The target was bacterial desulfoferrodoxin.

Target sequence: MEKVVFYRCIHCGNIVEMVNSSGVNVVCCGENMTALVPNTTDASTEKHVPVVEVKDGTVSVKVGSAEHPMTEEHYIQWICLVTDKGVYRRNLKPLSKPEVQFALKDEKPLEVYAYCNLHGLWKADC

Starting nanobody, numbered sequentially along its chain: QVQLQESGGGLVQAGGSLRLSCAASGRTSRVKIMGWFRQAPGKEREFVAAIELIDGDTYDADSVKGRFAISRDNAKNTVYLQMNSLKPEDTAVYYCAAWAGGGVSRDSSEVGYWGQGTQVTVSS

Co-folded model of the target and the binder:
Amino acid sequence: MEKVVFYRCIHCGNIVEMVNSSGVNVVCCGENMTALVPNTTDASTEKHVPVVEVKDGTVSVKVGSAEHPMTEEHYIQWICLVTDKGVYRRNLKPLSKPEVQFALKDEKPLEVYAYCNLHGLWKADC
Amino acid sequence: QVQLQESGGGLVQAGGSLRLSCAASGRTSRVKIMGWFRQAPGKEREFVAAIELIDGDTYDADSVKGRFAISRDNAKNTVYLQMNSLKPEDTAVYYCAAWAGGGVSRDSSEVGYWGQGTQVTVSS
């Protein structure tokens, strides 16, 4: 599976990933959840678009080229790596650095997502 | 559940000013961004301005840049739209909007909560 879709409830903020689609919409708070489109919110691209480096099977990600805040009110909540064989998510906590490493064996990294609790979903190709 | 109540609309001559207010009540901790859309008769609802309640960053449409200013009073859960140098083309119903995070989207389908709207009419 090469494409990942995240959905979000516009009322409560629940986020889900559609692992297997049946074609039936997911309802949250009385309405269909909304598919997130990366890189479309009004915010600084240099602080939100992930910077990805691939070396010797290690995928190093930092968010972004200018370091994003990591306060309790405003932070990168998670980073998700998509490969030709899987989807890997790392949760981040406030007061940590907005960066993560993934160690891959026999997998090709394809794209990286980062989610900001205030500014939405952002994506870079590997 | 979040409720939004607009006030301050009315009739004003071109070149004049109005100040709109929007007070949020209910589960206001879910509201991260507040702002305004407007809809003229026969047109789609369009983004006007928004403010992030935590960081205070503001966003405005090009058509109102330099004329409208959005501000907040977090203690009152209220945002204001100061509308100066009004033009007849600013005539519309103005709707308060609230987003539950996820960034400012100028797409009205991404807005989580709406007010009932307040009419602004600018006569020439």

All structures and binding outcomes described here were computed rather than measured.

## Variant 1: I33H

The replacement I33H, in the nanobody's CDR1, was predicted to stabilize the complex. Isoleucine had only grazed target L118, whereas histidine rested against it and hydrogen-bonded to its backbone. A ring offering both surface and a polar nitrogen probably suited this loop. The variant became the working design.

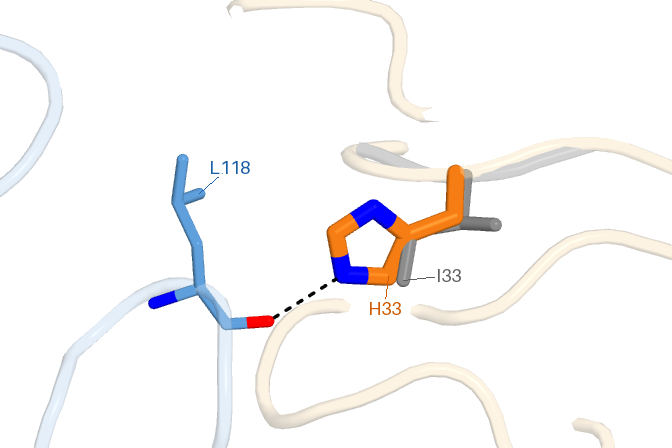
I33H beside target L118, with the old side chain in gray, the new one in orange and the target in blue. Here and below, any dashes link polar atoms that lie close in one sampled model; a bond that most other predictions lack is treated as absent in the text.

## Variant 2: G102L

G102L, in CDR3, was predicted to diminish binding severely and was discarded. Glycine had formed a main-chain hydrogen bond with target N117. The leucine variant could not be placed reliably on the target, so crowding was a plausible but unconfirmed cause.

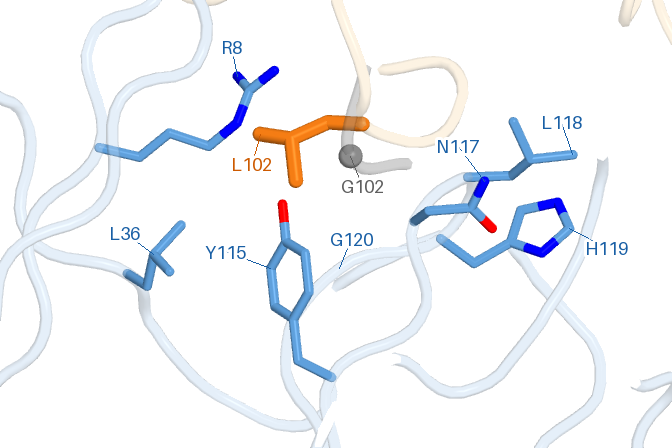
G102L among target residues including R8, Y115 and N117.

## Variant 3: R27Y

R27Y, in CDR1, left the score essentially unchanged. Neither arginine nor tyrosine engaged the target consistently, and the working design retained R27.

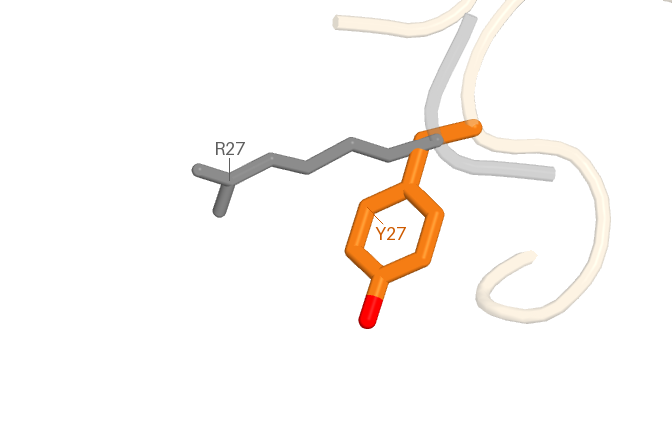
R27Y, with no target residue near enough to be drawn.

## Variant 4: G101R

The CDR3 replacement G101R was computed to be unfavorable and was dropped. The glycine backbone had hydrogen-bonded to target R8, but no dependable binding geometry emerged with arginine. Its bulk, perhaps together with repulsion from R8, may have interfered.

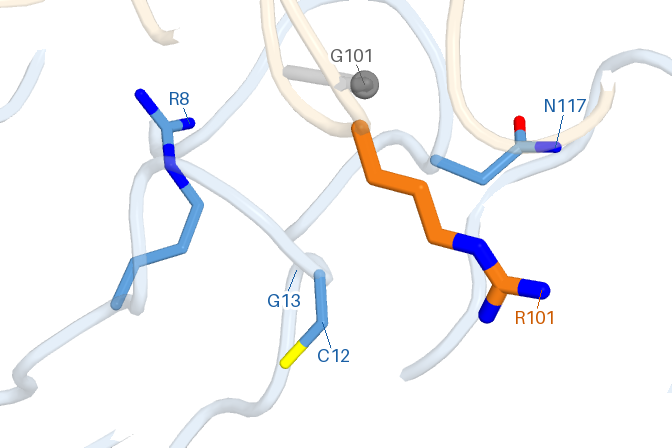
G101R near target R8, C12, G13 and N117.

## Variant 5: G102K

G102K was far inferior to the working design by the score. As with leucine, the modelled complex was too uncertain to show what became of the backbone bond to target N117. A flexible, charged side chain apparently fitted no better than a hydrophobic one, and glycine stayed.

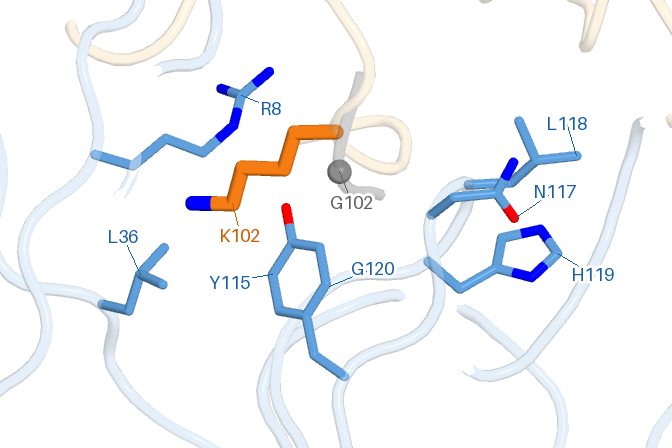
G102K among target residues including R8, N117 and H119.

## Variant 6: R106H

R106H, in CDR3, was predicted to boost binding and was carried forward. Arginine's salt bridge to target D42 gave way to a hydrogen bond and close contact with the same residue, while binder Y59 lost its bond to the D42 backbone. The fit of the compact ring may have outweighed these losses.

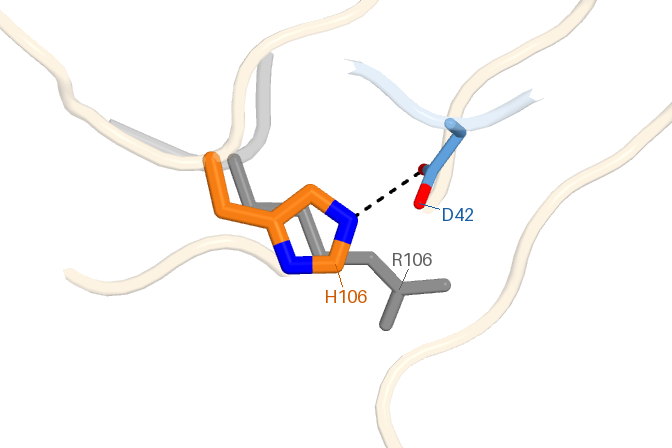
R106H beside target D42.

## Variant 7: Y59H

In CDR2, Y59H was computed to be favorable. Tyrosine had by now merely leaned against target D42; histidine kept that contact and added a hydrogen bond, and binder V104 also settled against D42. The shorter ring probably positioned a donor better for the aspartate. H59 joined the working design.

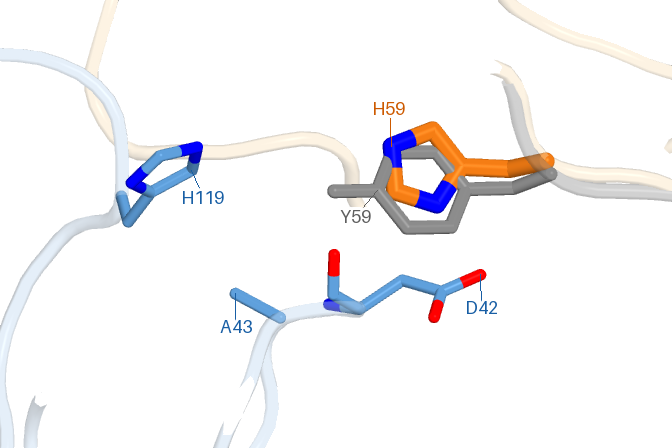
Y59H with target D42, A43 and H119.

## Variant 8: G102E

G102E was predicted to destabilize the complex greatly and was rejected. Glycine had been lightly touching its surroundings, including target R8, Y115 and N117 through G120. Glutamate lay against R8 and G120, formed a salt bridge with R8 and hydrogen-bonded to Y115. However, binder G101 lost its backbone bond to R8, and binder V104 its close contact with target D42. Together with the leucine and lysine results, this suggested that a sizeable side chain here disturbed the seating of CDR3, whatever its charge.

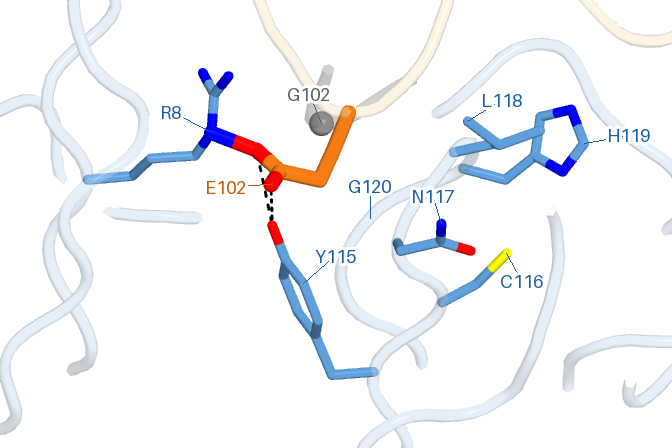
G102E among target residues including R8, Y115 and G120.

## Variant 9: A100E

A100E, in CDR3, was computed to be roughly neutral. Alanine's backbone bond to target R8 was exchanged for a salt bridge, contact extended from target H11 to C12, and binder G102 regained its main-chain bond to target N117. The cost of desolvating a carboxylate may have offset these gains. Alanine was kept.

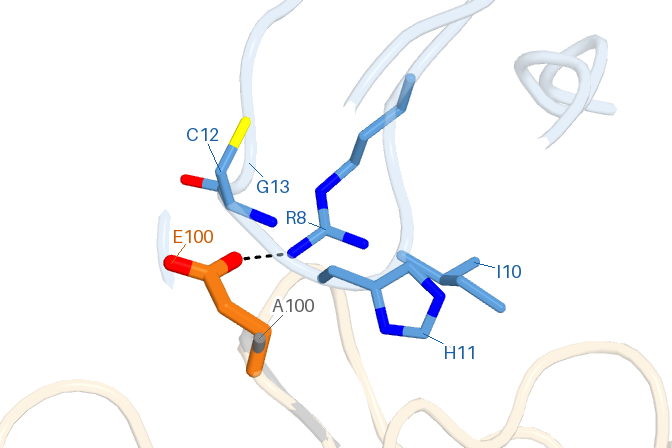
A100E near target residues including R8, H11 and C12.

## Variant 10: Y113I

Y113I, at the end of CDR3, was predicted to diminish binding. Tyrosine had lain against target H11 and hydrogen-bonded to its backbone, whereas isoleucine made no persistent contact, presumably lacking both the reach and the hydroxyl group. Y113 remained.

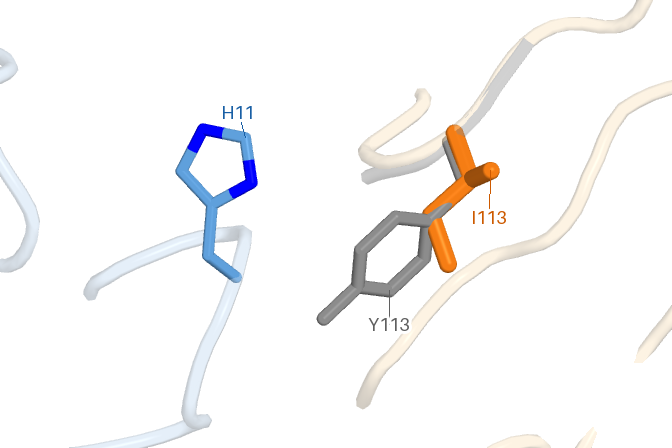
Y113I beside target H11.

## Variant 11: R30K

The CDR1 replacement R30K scored about level with the working design and was not adopted. Both basic side chains only brushed target H11 and C12. Binder G101 lost its backbone bond to target R8, at no evident cost.

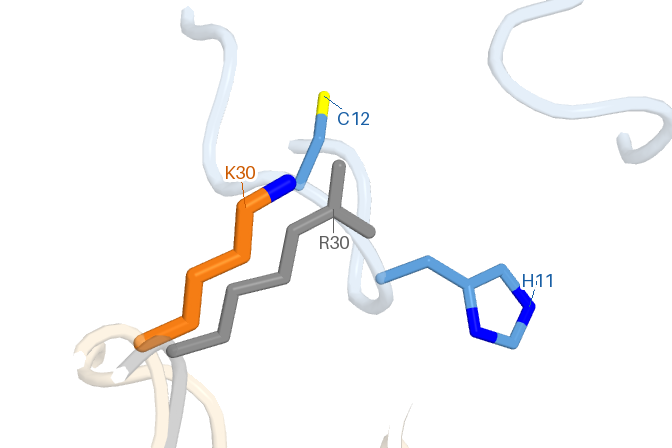
R30K near target H11 and C12.

## Variant 12: R30Y

R30Y was predicted to leave binding much the same. Tyrosine skimmed target C12, where arginine had skimmed both H11 and C12. The position seemed too peripheral to discriminate among the residues tried, and R30 stayed.

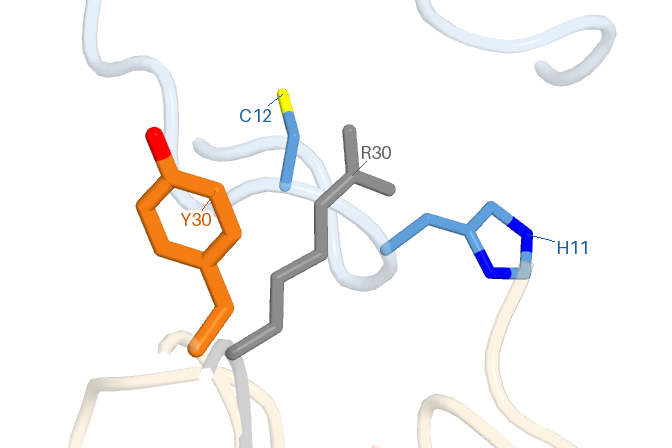
R30Y near target H11 and C12.

## Variant 13: E110L

E110L, in CDR3, was superior by the score and entered the working design. Glutamate had scarcely reached target I10 and T34, while leucine nestled against T34, whose methyl group plausibly favored a nonpolar neighbor. Elsewhere, binder G102 recovered its main-chain bond to target N117, and binder G101 lost its bond to target R8.

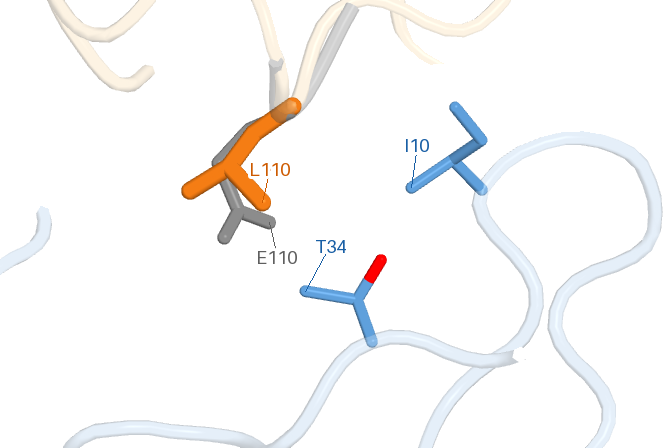
E110L with target I10 and T34.

## Variant 14: G101Q

G101Q was predicted to destabilize the complex and was set aside. Glycine had made only glancing contact with target R8 and N117. Glutamine pressed against target G13, but the backbone bonds from binder A100 to R8 and from binder G102 to N117 disappeared. Since neutral glutamine and charged arginine were both unfavorable, size seemed the likelier shared problem.

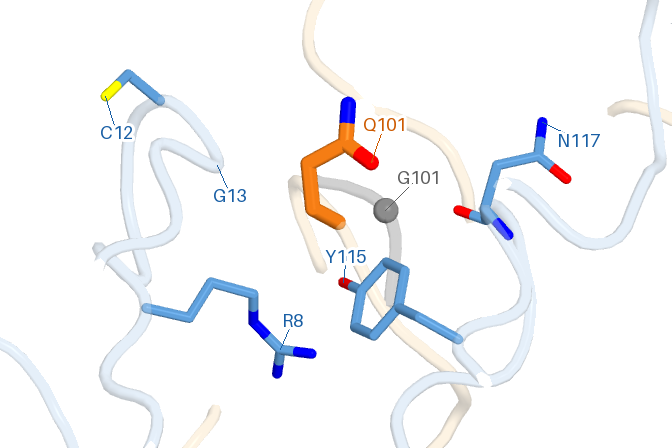
G101Q among target residues including R8, G13 and N117.

## Variant 15: Y113I

Repeated in the working design that now carried L110, Y113I was again inferior by the score. The hydrogen bond and ring contact with target H11 vanished as before, and binder R30 also lost close contact with target C12. Tyrosine, preferred in both backgrounds, was retained.

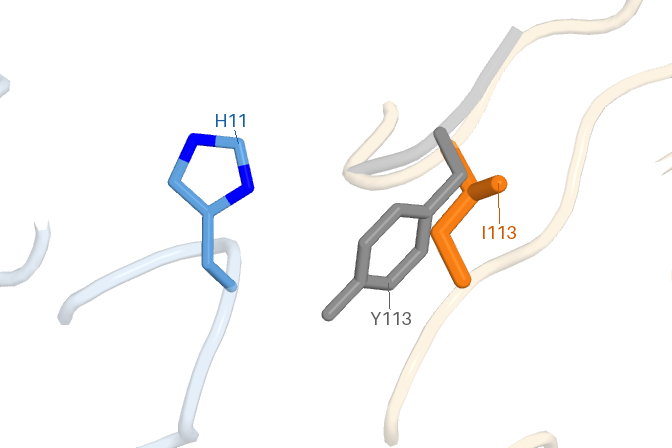
Y113I next to target H11.

## Variant 16: G103N

G103N, in CDR3, was computed to be strongly unfavorable and was not kept. Asparagine contacted target T41 and H119, but glycine's main-chain bond to target L118 was gone. The hold on target D42 also loosened: binder V104 lost its backbone bond and close contact, and binder H106 its hydrogen bond. Although binder G101 regained its bond to target R8, the added side chain appeared to have pushed the loop out of register.

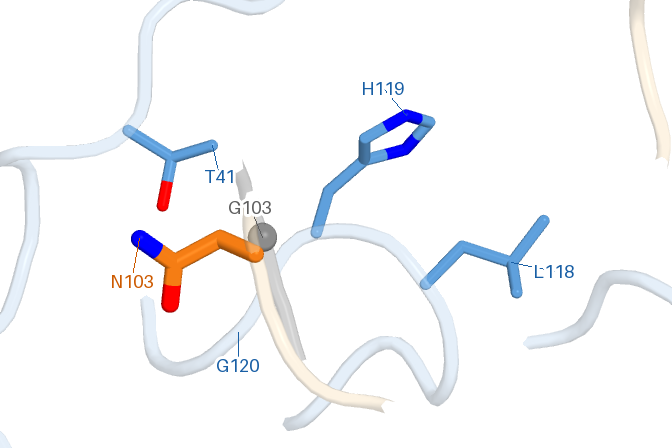
G103N among target T41, L118, H119 and G120.

## The resulting design

The best design overall carried I33H/Y59H/R106H/E110L. It was far superior to the starting nanobody by the score, and its interface was predicted with confidence.

Final sequence: QVQLQESGGGLVQAGGSLRLSCAASGRTSRVKHMGWFRQAPGKEREFVAAIELIDGDTHDADSVKGRFAISRDNAKNTVYLQMNSLKPEDTAVYYCAAWAGGGVSHDSSLVGYWGQGTQVTVSS

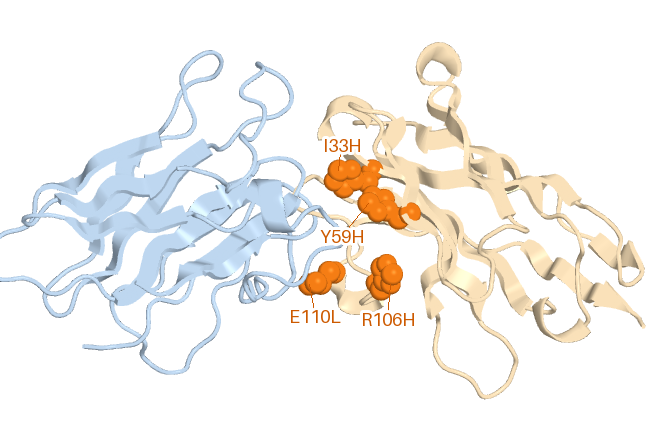
The whole final complex, with the target in pale blue, the binder in pale orange and the replaced side chains as orange spheres.

The predictions favored a binder whose CDR3 met the target through its backbone, with A100 bonded to target R8, G102 to N117 and H119, G103 to L118, V104 to D42, and G112 to H11. Around this loop, they favored compact hydrogen-bonding rings: histidine at binder position 33 for the target L118 backbone, and at 59 and 106 for target D42. Nonpolar leucine at 110 suited target T34, and tyrosine at 113 suited target H11. Binder K32, E52, I54 and D55 completed the interface around target E73, H74, L118 and H119, but were never varied.

The replacements tried at binder positions 27, 30 and 100 offered no predicted advantage. Those to avoid were removing the tyrosine at 113 and adding bulk at glycines 101 to 103, especially 102 and 103, where even new side-chain contacts did not make up for the apparent disturbance of the loop.